Substitutions in a minibinder against a Mesonia oxidoreductase

The target is an NAD(P)H-dependent oxidoreductase from Mesonia.

Target sequence: MRILGISGSTQEEGTNHKLLRAIGIAVENPTTFTIENQINNIPLFSLKRLENPQKQIQQLKENIDQAQLVIICTPEYLHNIPAALKNILEWCTASGEFYQKKVLPITFTPKEPRGEMAMRSFLQSLKALKCNIKTHLNLYHQDVLLNDKSLQLKPETKEMILASIDLYQ

Starting binder, the first reference: MTISFDFEDNEDRLDQFREALTELIREELPPDGDFEVVVERRGTTLTITVDVEDDDEESREALEELARLVLRIAREVDR

Computed backbone of the complex, before any changes:
């Protein structure tokens, strides 16, 4: 299965990116896992830009279109998903890369209940795009072993993430 | 951590999933309380909350088995 990981965080070395890397290590052959690391560079959606889209926008759309599962890990900014992540969804509305796309939404935040408001809003947008969502996860810092340099999944967290991925097989 | 499933307008499937998962948790997982598993309905969403209070090997093994049970039941309901 070809999996694309997207971090909604604007922090390339942030905790949501570290989580995606840990998920990528946990998945096994023949599953492939790639991380989209360019969302900060995607210009704001506009109808004018849609007429002559920049190369990085076309590459993003191609990467999403080729993925069999998109895993999206996001923090919660102001009770919602980050603007950069929302922008990705807007870019893909007219061209439909998310139509029937298998998506596993994950919030990753310091502590319960932070992330629940973002997930609610996120699911509304994904449903409007007609994504195929079988489950979603709310994860917290206590579910991982996190230090300044790395993140390791606790065994129970790893098994739950792998089980969630298997639902999309 | 929390894993959730949205059943939208299919309350019969939600109830099937809730009953099956609740029964398997009671039968397959130790009742000791070194960890907490709560299955609850929130609107059209079924939510399983897992909190680990004790970081011992028995609790980790039980929760790994929980992940497998959730997957098995979710696949049966998805048919």
């Amino acid at each position: 299965m070809r999996i694309l990981g997207i971090s909604g965080s604007t922090q390339e070395e942030g905790t949501n990116h570290k989580l995606l890397r840990a998920i990528g290590i946990a998945v096994e052959n023949p599953t492939t896992f790639t991380i989209e690391n360019q969302i900060n560079n995607i210009p704001l959606f506009s109808l004018k830009r849609l007429e002559n889209p920049q190369k990085q926008i076309q590459q993003l759309k191609e990467n999403i279109d080729q993925a069999q599962l998109v895993i999206i890990c996001t923090p919660e900014y102001l009770h919602n998903i980050p603007a950069a992540l929302k922008n990705i969804l807007e870019w893909c509305t007219a061209s439909g890369e998310f139509y029937q796309k298998k998506v596993l939404p994950i919030t990753f935040t310091p502590k319960e209940p932070r992330g629940e408001m973002a997930m609610r809003s996120f699911l509304q947008s994904l449903k409007a795009l007609k994504c195929n969502i079988k489950t979603h996860l709310n994860l917290y810092h206590q579910d991982v072993l996190l230090n300044d340099k790395s993140l390791q999944l606790k065994p129970e967290t790893k098994e739950m993430i792998l089980a969630s991925i298997d639902l999309y097989q | 951590m929390t894993i959730s499933f949205d059943f939208e307008d299919n309350e019969d499937r939600l109830d099937q999933f809730r009953e099956a998962l609740t029964e398997l948790i009671r039968e397959e997982l130790p009742p000791d309380g070194d960890f907490e598993v709560v299955v609850e309905r929130r609107g059209t969403t079924l939510t399983i909350t897992v909190d680990v209070e004790d970081d011992d090997e028995e609790s980790r093994e039980a929760l790994e088995e929980l992940a497998r049970l959730v997957l098995r039941i979710a696949r049966e309901v998805d048919r």

All structures are computed rather than measured, and each verdict on binding is a prediction drawn from the modeled interface.

1. What does Ser4→Asn + Ala67→Lys do to the starting binder? Predicted binding is reduced. On the first strand, Asn4 keeps serine's backbone hydrogen bonds and adds bonds to target His136 and Asn138. On the second helix, Lys67 adds a salt bridge to target Glu159. Other contacts appear, but the helix loses packing at binder Arg60, Glu64 and Leu71, suggesting a poorer fit. Neither substitution can be blamed alone.

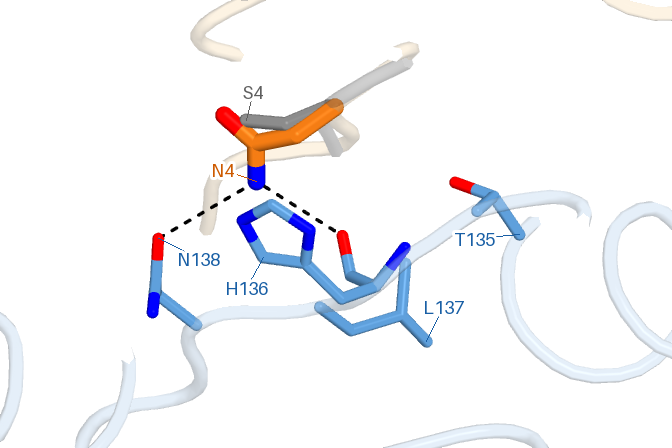
Ser4→Asn beside target His136 and Asn138, with the old side chain gray, the new one orange and target residues blue. The close-ups each come from a single predicted structure, whose polar contacts are dashed; only those that persist from model to model count as bonds in the text.

2. How does Leu71→His fare on the second helix? Predicted binding is essentially unchanged, and the reference stays. Leucine lies against target Ala163, Asp166 and Leu167, and histidine keeps the latter two, which may be enough. Elsewhere, binder Arg42 gains a salt bridge to target Glu116, while binder Arg75 loses packing against Asp166.

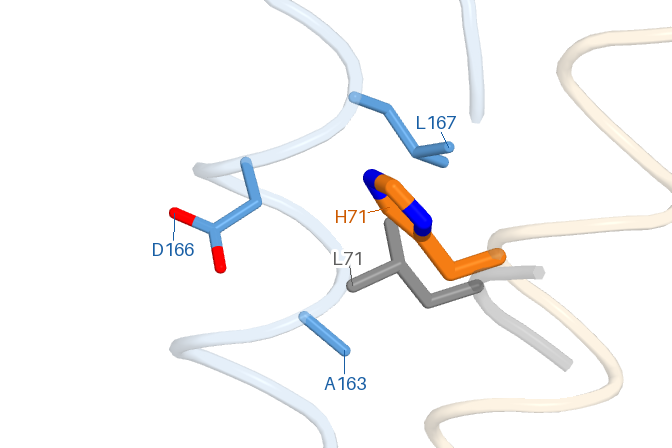
Leu71→His with target Ala163, Asp166 and Leu167.

3. What follows from Thr45→Ser + Ala67→Tyr? This variant is less likely to bind, by the model. Position 45, on the third strand, loses a marginal contact with target His136. Tyr67 keeps alanine's contacts with target Glu159 and Met160 and reaches Glu156. Both variants that enlarge residue 67 lose ground, hinting that it should stay small, though each carries another substitution.

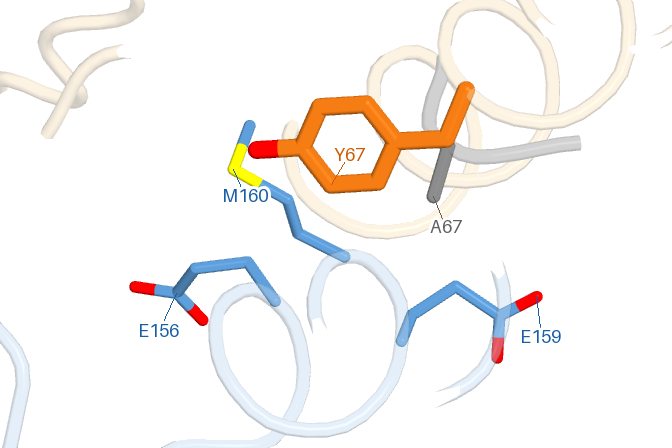
Ala67→Tyr with target Glu156, Glu159 and Met160.

4. What is the effect of Phe5→Val on the first strand? It is a large predicted loss. Phenylalanine rests against target Thr135 and Leu167, spanning a loop and a helix. The variant cannot be placed reliably on the target, so its contacts are unknown, but valine is probably too short to fill that space.

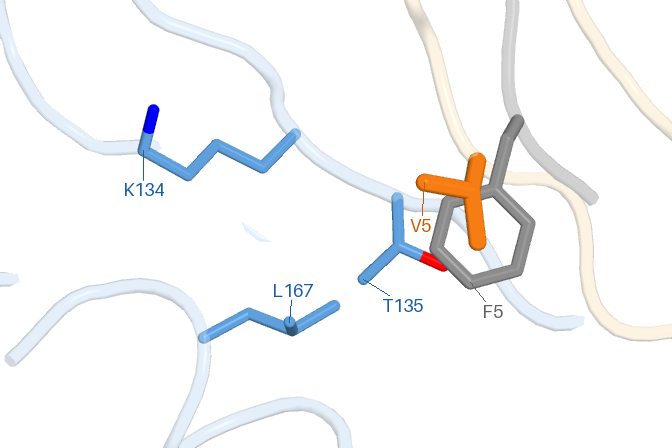
Phe5→Val with target Lys134, Thr135 and Leu167.

5. How does Leu63→Ala + Arg75→Lys, both on the second helix, compare with the reference? Predicted binding is improved, and this variant becomes the reference. Leu63 only grazes target Glu156, whereas alanine settles against it. Arg75 lies against target Asp166 and hydrogen-bonds to its backbone, whereas lysine forms a salt bridge with it. A closer fit, the charge pairing or both could account for the gain.

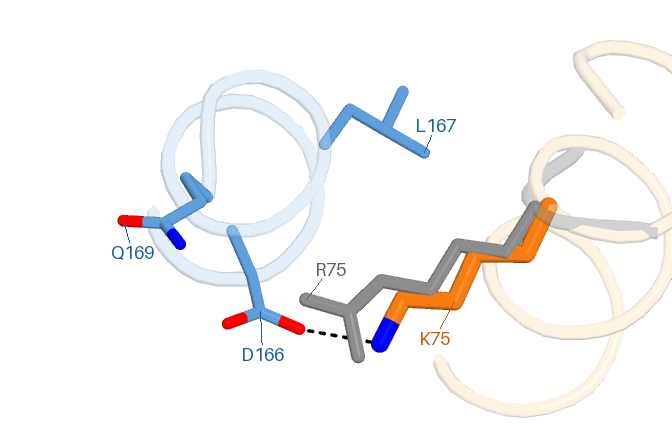
Arg75→Lys with target Asp166, Leu167 and Gln169.

6. What happens with Asp54→Gln + Leu71→Asn? The predicted effect is about neutral, so neither is kept. Loop position 54 has no lasting target contact in either form. Asn71 stays against target Leu167 and trades packing on Ala163 and Asp166 for a hydrogen bond to Asp166. New hydrogen bonding may offset the packing lost here and elsewhere.

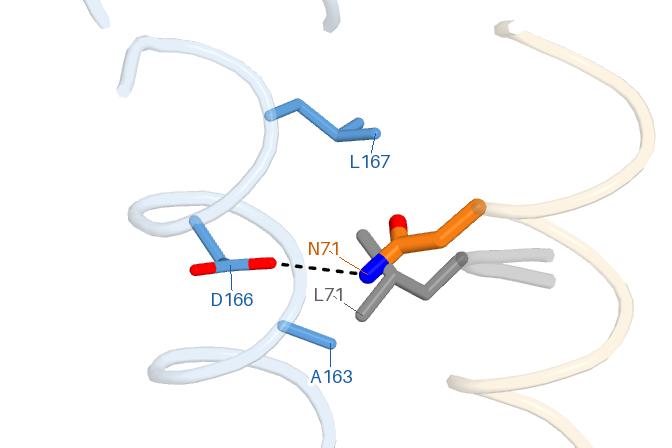
Leu71→Asn with target Ala163, Asp166 and Leu167.

7. What does Ile3→Phe + Arg42→Leu do? The variant is far less likely to bind, by the model, and has no dependable bound arrangement. In the reference, Ile3 on the first strand nestles against target Leu137 and Met160, and Arg42 on the second pairs with target Glu116. The ring may crowd a snug hydrophobic site, and leucine cannot form the salt bridge, but these effects are not separated.

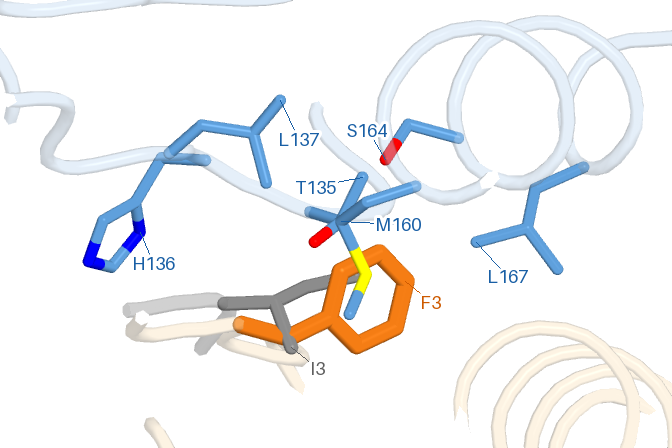
Ile3→Phe with target Leu137, Met160 and their neighbors.

8. Does Leu71→Phe alter the prediction? Predicted binding is about unchanged, and leucine stays. The ring keeps target Ala163 and Leu167, leaves Asp166 and reaches Met160 and Ser164. Wider contact brings no clear benefit, so position 71 appears tolerant of quite different side chains.

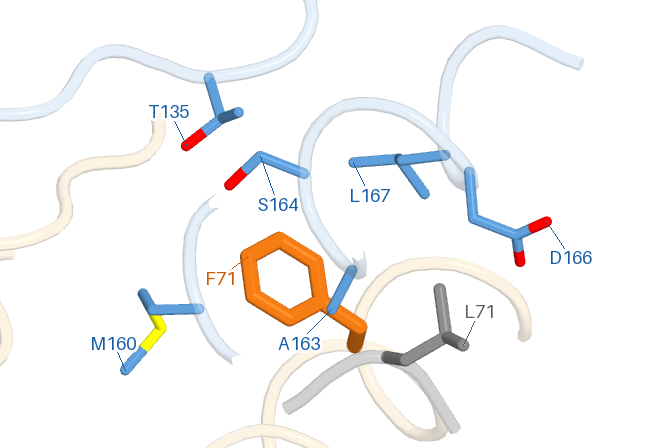
Leu71→Phe with target Met160, Ala163, Ser164 and Leu167.

9. How does Met1→Trp fare at the start of the first strand? The predicted effect is strongly negative. Methionine fits among target Leu139, Asp143, Glu156, Thr157 and Met160. Tryptophan keeps the backbone hydrogen bond to Asp143 but lies against only Asp143 and Met160. A rigid, bulky ring probably cannot follow the flexible methionine between the target's strand and helix.

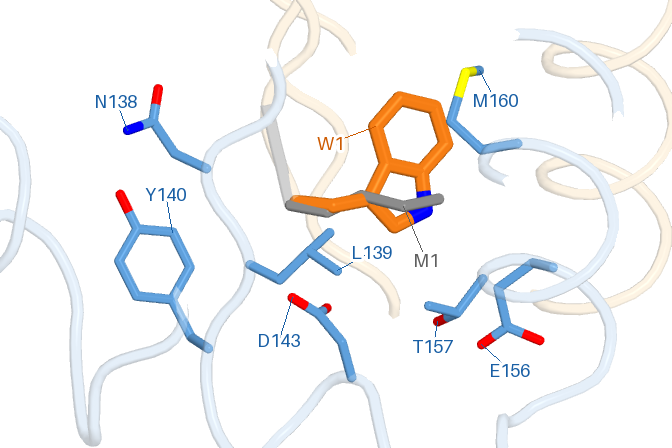
Met1→Trp with target Leu139, Asp143, Thr157 and Met160.

10. What comes of Phe5→Leu? Predicted binding is sharply reduced. Where phenylalanine sits firmly against target Thr135 and Leu167, leucine only brushes them and Lys134. Taken with the valine result, this suggests that hydrophobicity is insufficient and that the site needs the ring's reach and flat shape.

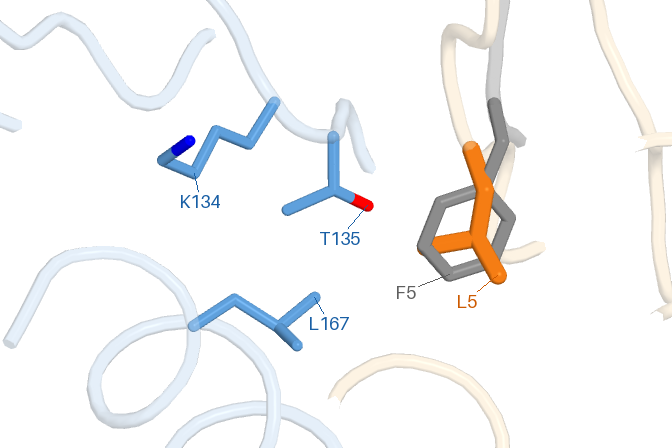
Phe5→Leu with target Lys134, Thr135 and Leu167.

11. What is the effect of Ser4→His? It is a predicted loss. Histidine retains serine's backbone hydrogen bonds to target Thr135 and His136 and its packing against His136, and adds a bond to Asn138. These contacts do not explain the loss. As in the Asn4 variant, an extra hydrogen bond is no guarantee of a gain.

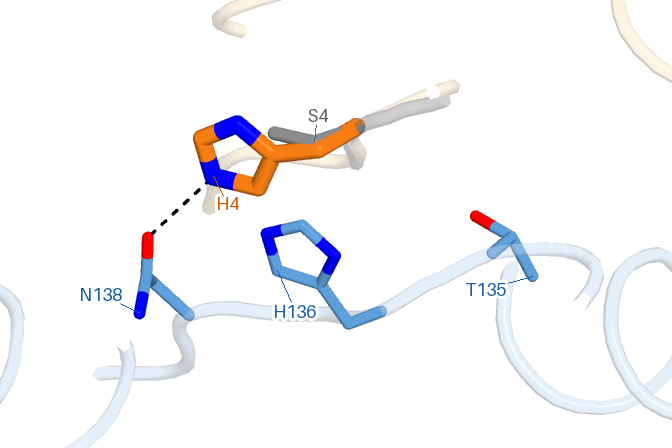
Ser4→His with target Thr135, His136 and Asn138.

12. What does Asp51→His do on the third strand? The predicted effect is positive, and His51 joins Ala63 and Lys75 in the reference. Aspartate makes only glancing contact with target Gln142, while histidine hydrogen-bonds to Glu112 in a target loop. Replacing a negative charge with a hydrogen-bond donor plausibly suits this acidic neighbor.

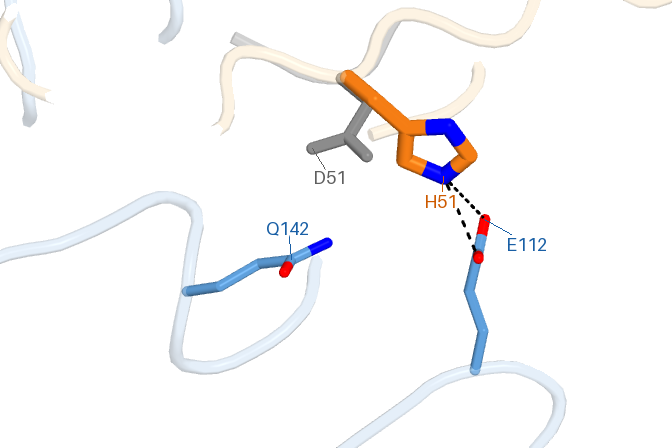
Asp51→His with target Glu112 and Gln142.

13. How does Met1→Ile + Ile3→Val compare? Predicted binding is greatly reduced. Ile1 keeps target Leu139, Thr157, Met160 and the bond to Asp143 but loses Glu156, while Val3 still meets target Leu137 and Met160. So small a change in contacts hardly explains the size of the loss. Shorter side chains may fill the site less completely, though neither substitution is tested alone.

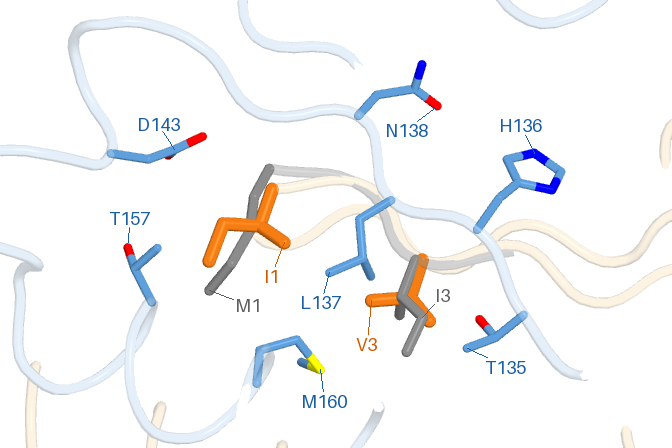
Met1→Ile + Ile3→Val with target Leu137, Asp143, Thr157 and Met160.

14. What happens with Glu64→Gln on the second helix? The variant is more likely to bind, by the model, and becomes the reference. Both side chains lie against target Pro155, Glu156 and Glu159. Glutamine has nearly the same shape without the negative charge, so it probably relieves repulsion from the two target glutamates.

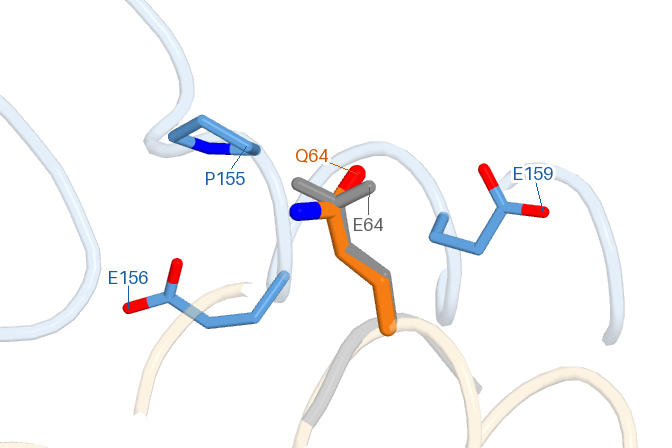
Glu64→Gln with target Pro155, Glu156 and Glu159.

15. What follows from Phe5→Gln + Ala74→Ser? The result is a large predicted loss, with no trustworthy placement on the target. In the reference, Phe5 and the second helix's Ala74 both touch target Leu167. Making both polar likely spoils this hydrophobic patch. Earlier results suggest that losing Phe5 could suffice, but serine's share is unknown.

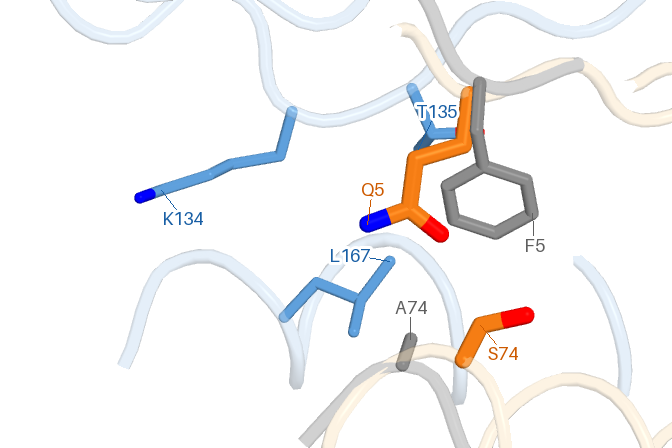
Phe5→Gln + Ala74→Ser with target Lys134, Thr135 and Leu167.

16. How does Met1→Lys fare? Predicted binding is much reduced, and the reference stands. Methionine contacts target Leu139, Asp143, Glu156, Thr157 and Met160, whereas the lysine variant finds no reliable bound position. Lysine is also long and flexible, but placing its charge against Leu139 and Met160 probably costs more than the nearby acids repay.

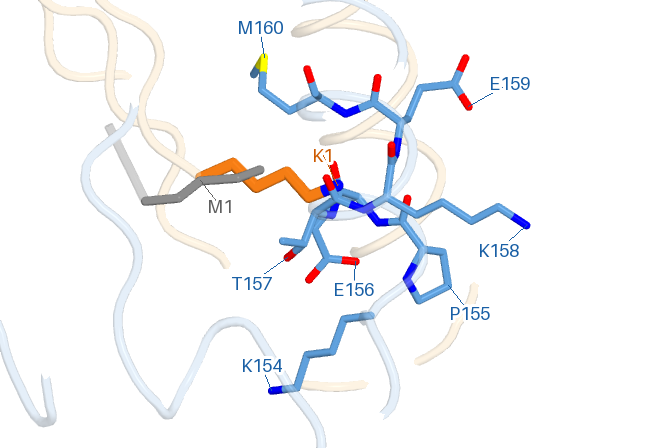
Met1→Lys, laid onto the earlier design's pose, with target Glu156, Thr157 and Met160.

The best design is variant 14, which carries Asp51→His + Leu63→Ala + Glu64→Gln + Arg75→Lys. It is far more likely to bind than the start, by the model, and its interface is predicted with confidence.

Final binder: MTISFDFEDNEDRLDQFREALTELIREELPPDGDFEVVVERRGTTLTITVHVEDDDEESREAAQELARLVLRIAKEVDR

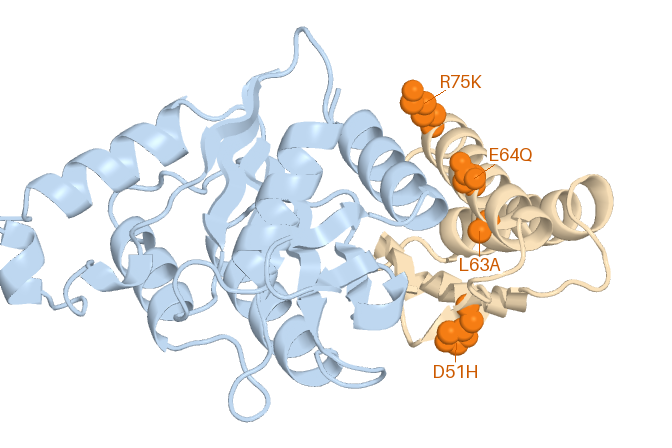
The final complex, with the target pale blue, the binder pale orange and side chains that differ from the start as orange spheres.

The predictions favor a binder whose first strand pairs, through the backbone of residues 2 and 4, with target Asn138 and His136. Three hydrophobic side chains on that strand appear to carry the interface: flexible methionine at 1 against target Leu139 and Met160, isoleucine at 3 against Leu137 and Met160, and phenylalanine at 5 against Thr135 and Leu167. The case for Ile3 rests only on paired substitutions.

Around this core, the predictions favor side chains suited to an acidic surface: histidine at 51 for target Glu112, neutral glutamine at 64 beside target Glu156 and Glu159, and lysine at 75 for target Asp166, tested only together with alanine at 63. Binder position 71 is permissive. The predictions argue against bulk or charge at 1, a smaller or polar residue at 5, enlarging Ser4 and, less certainly, enlarging Ala67, even when the larger side chain adds contacts.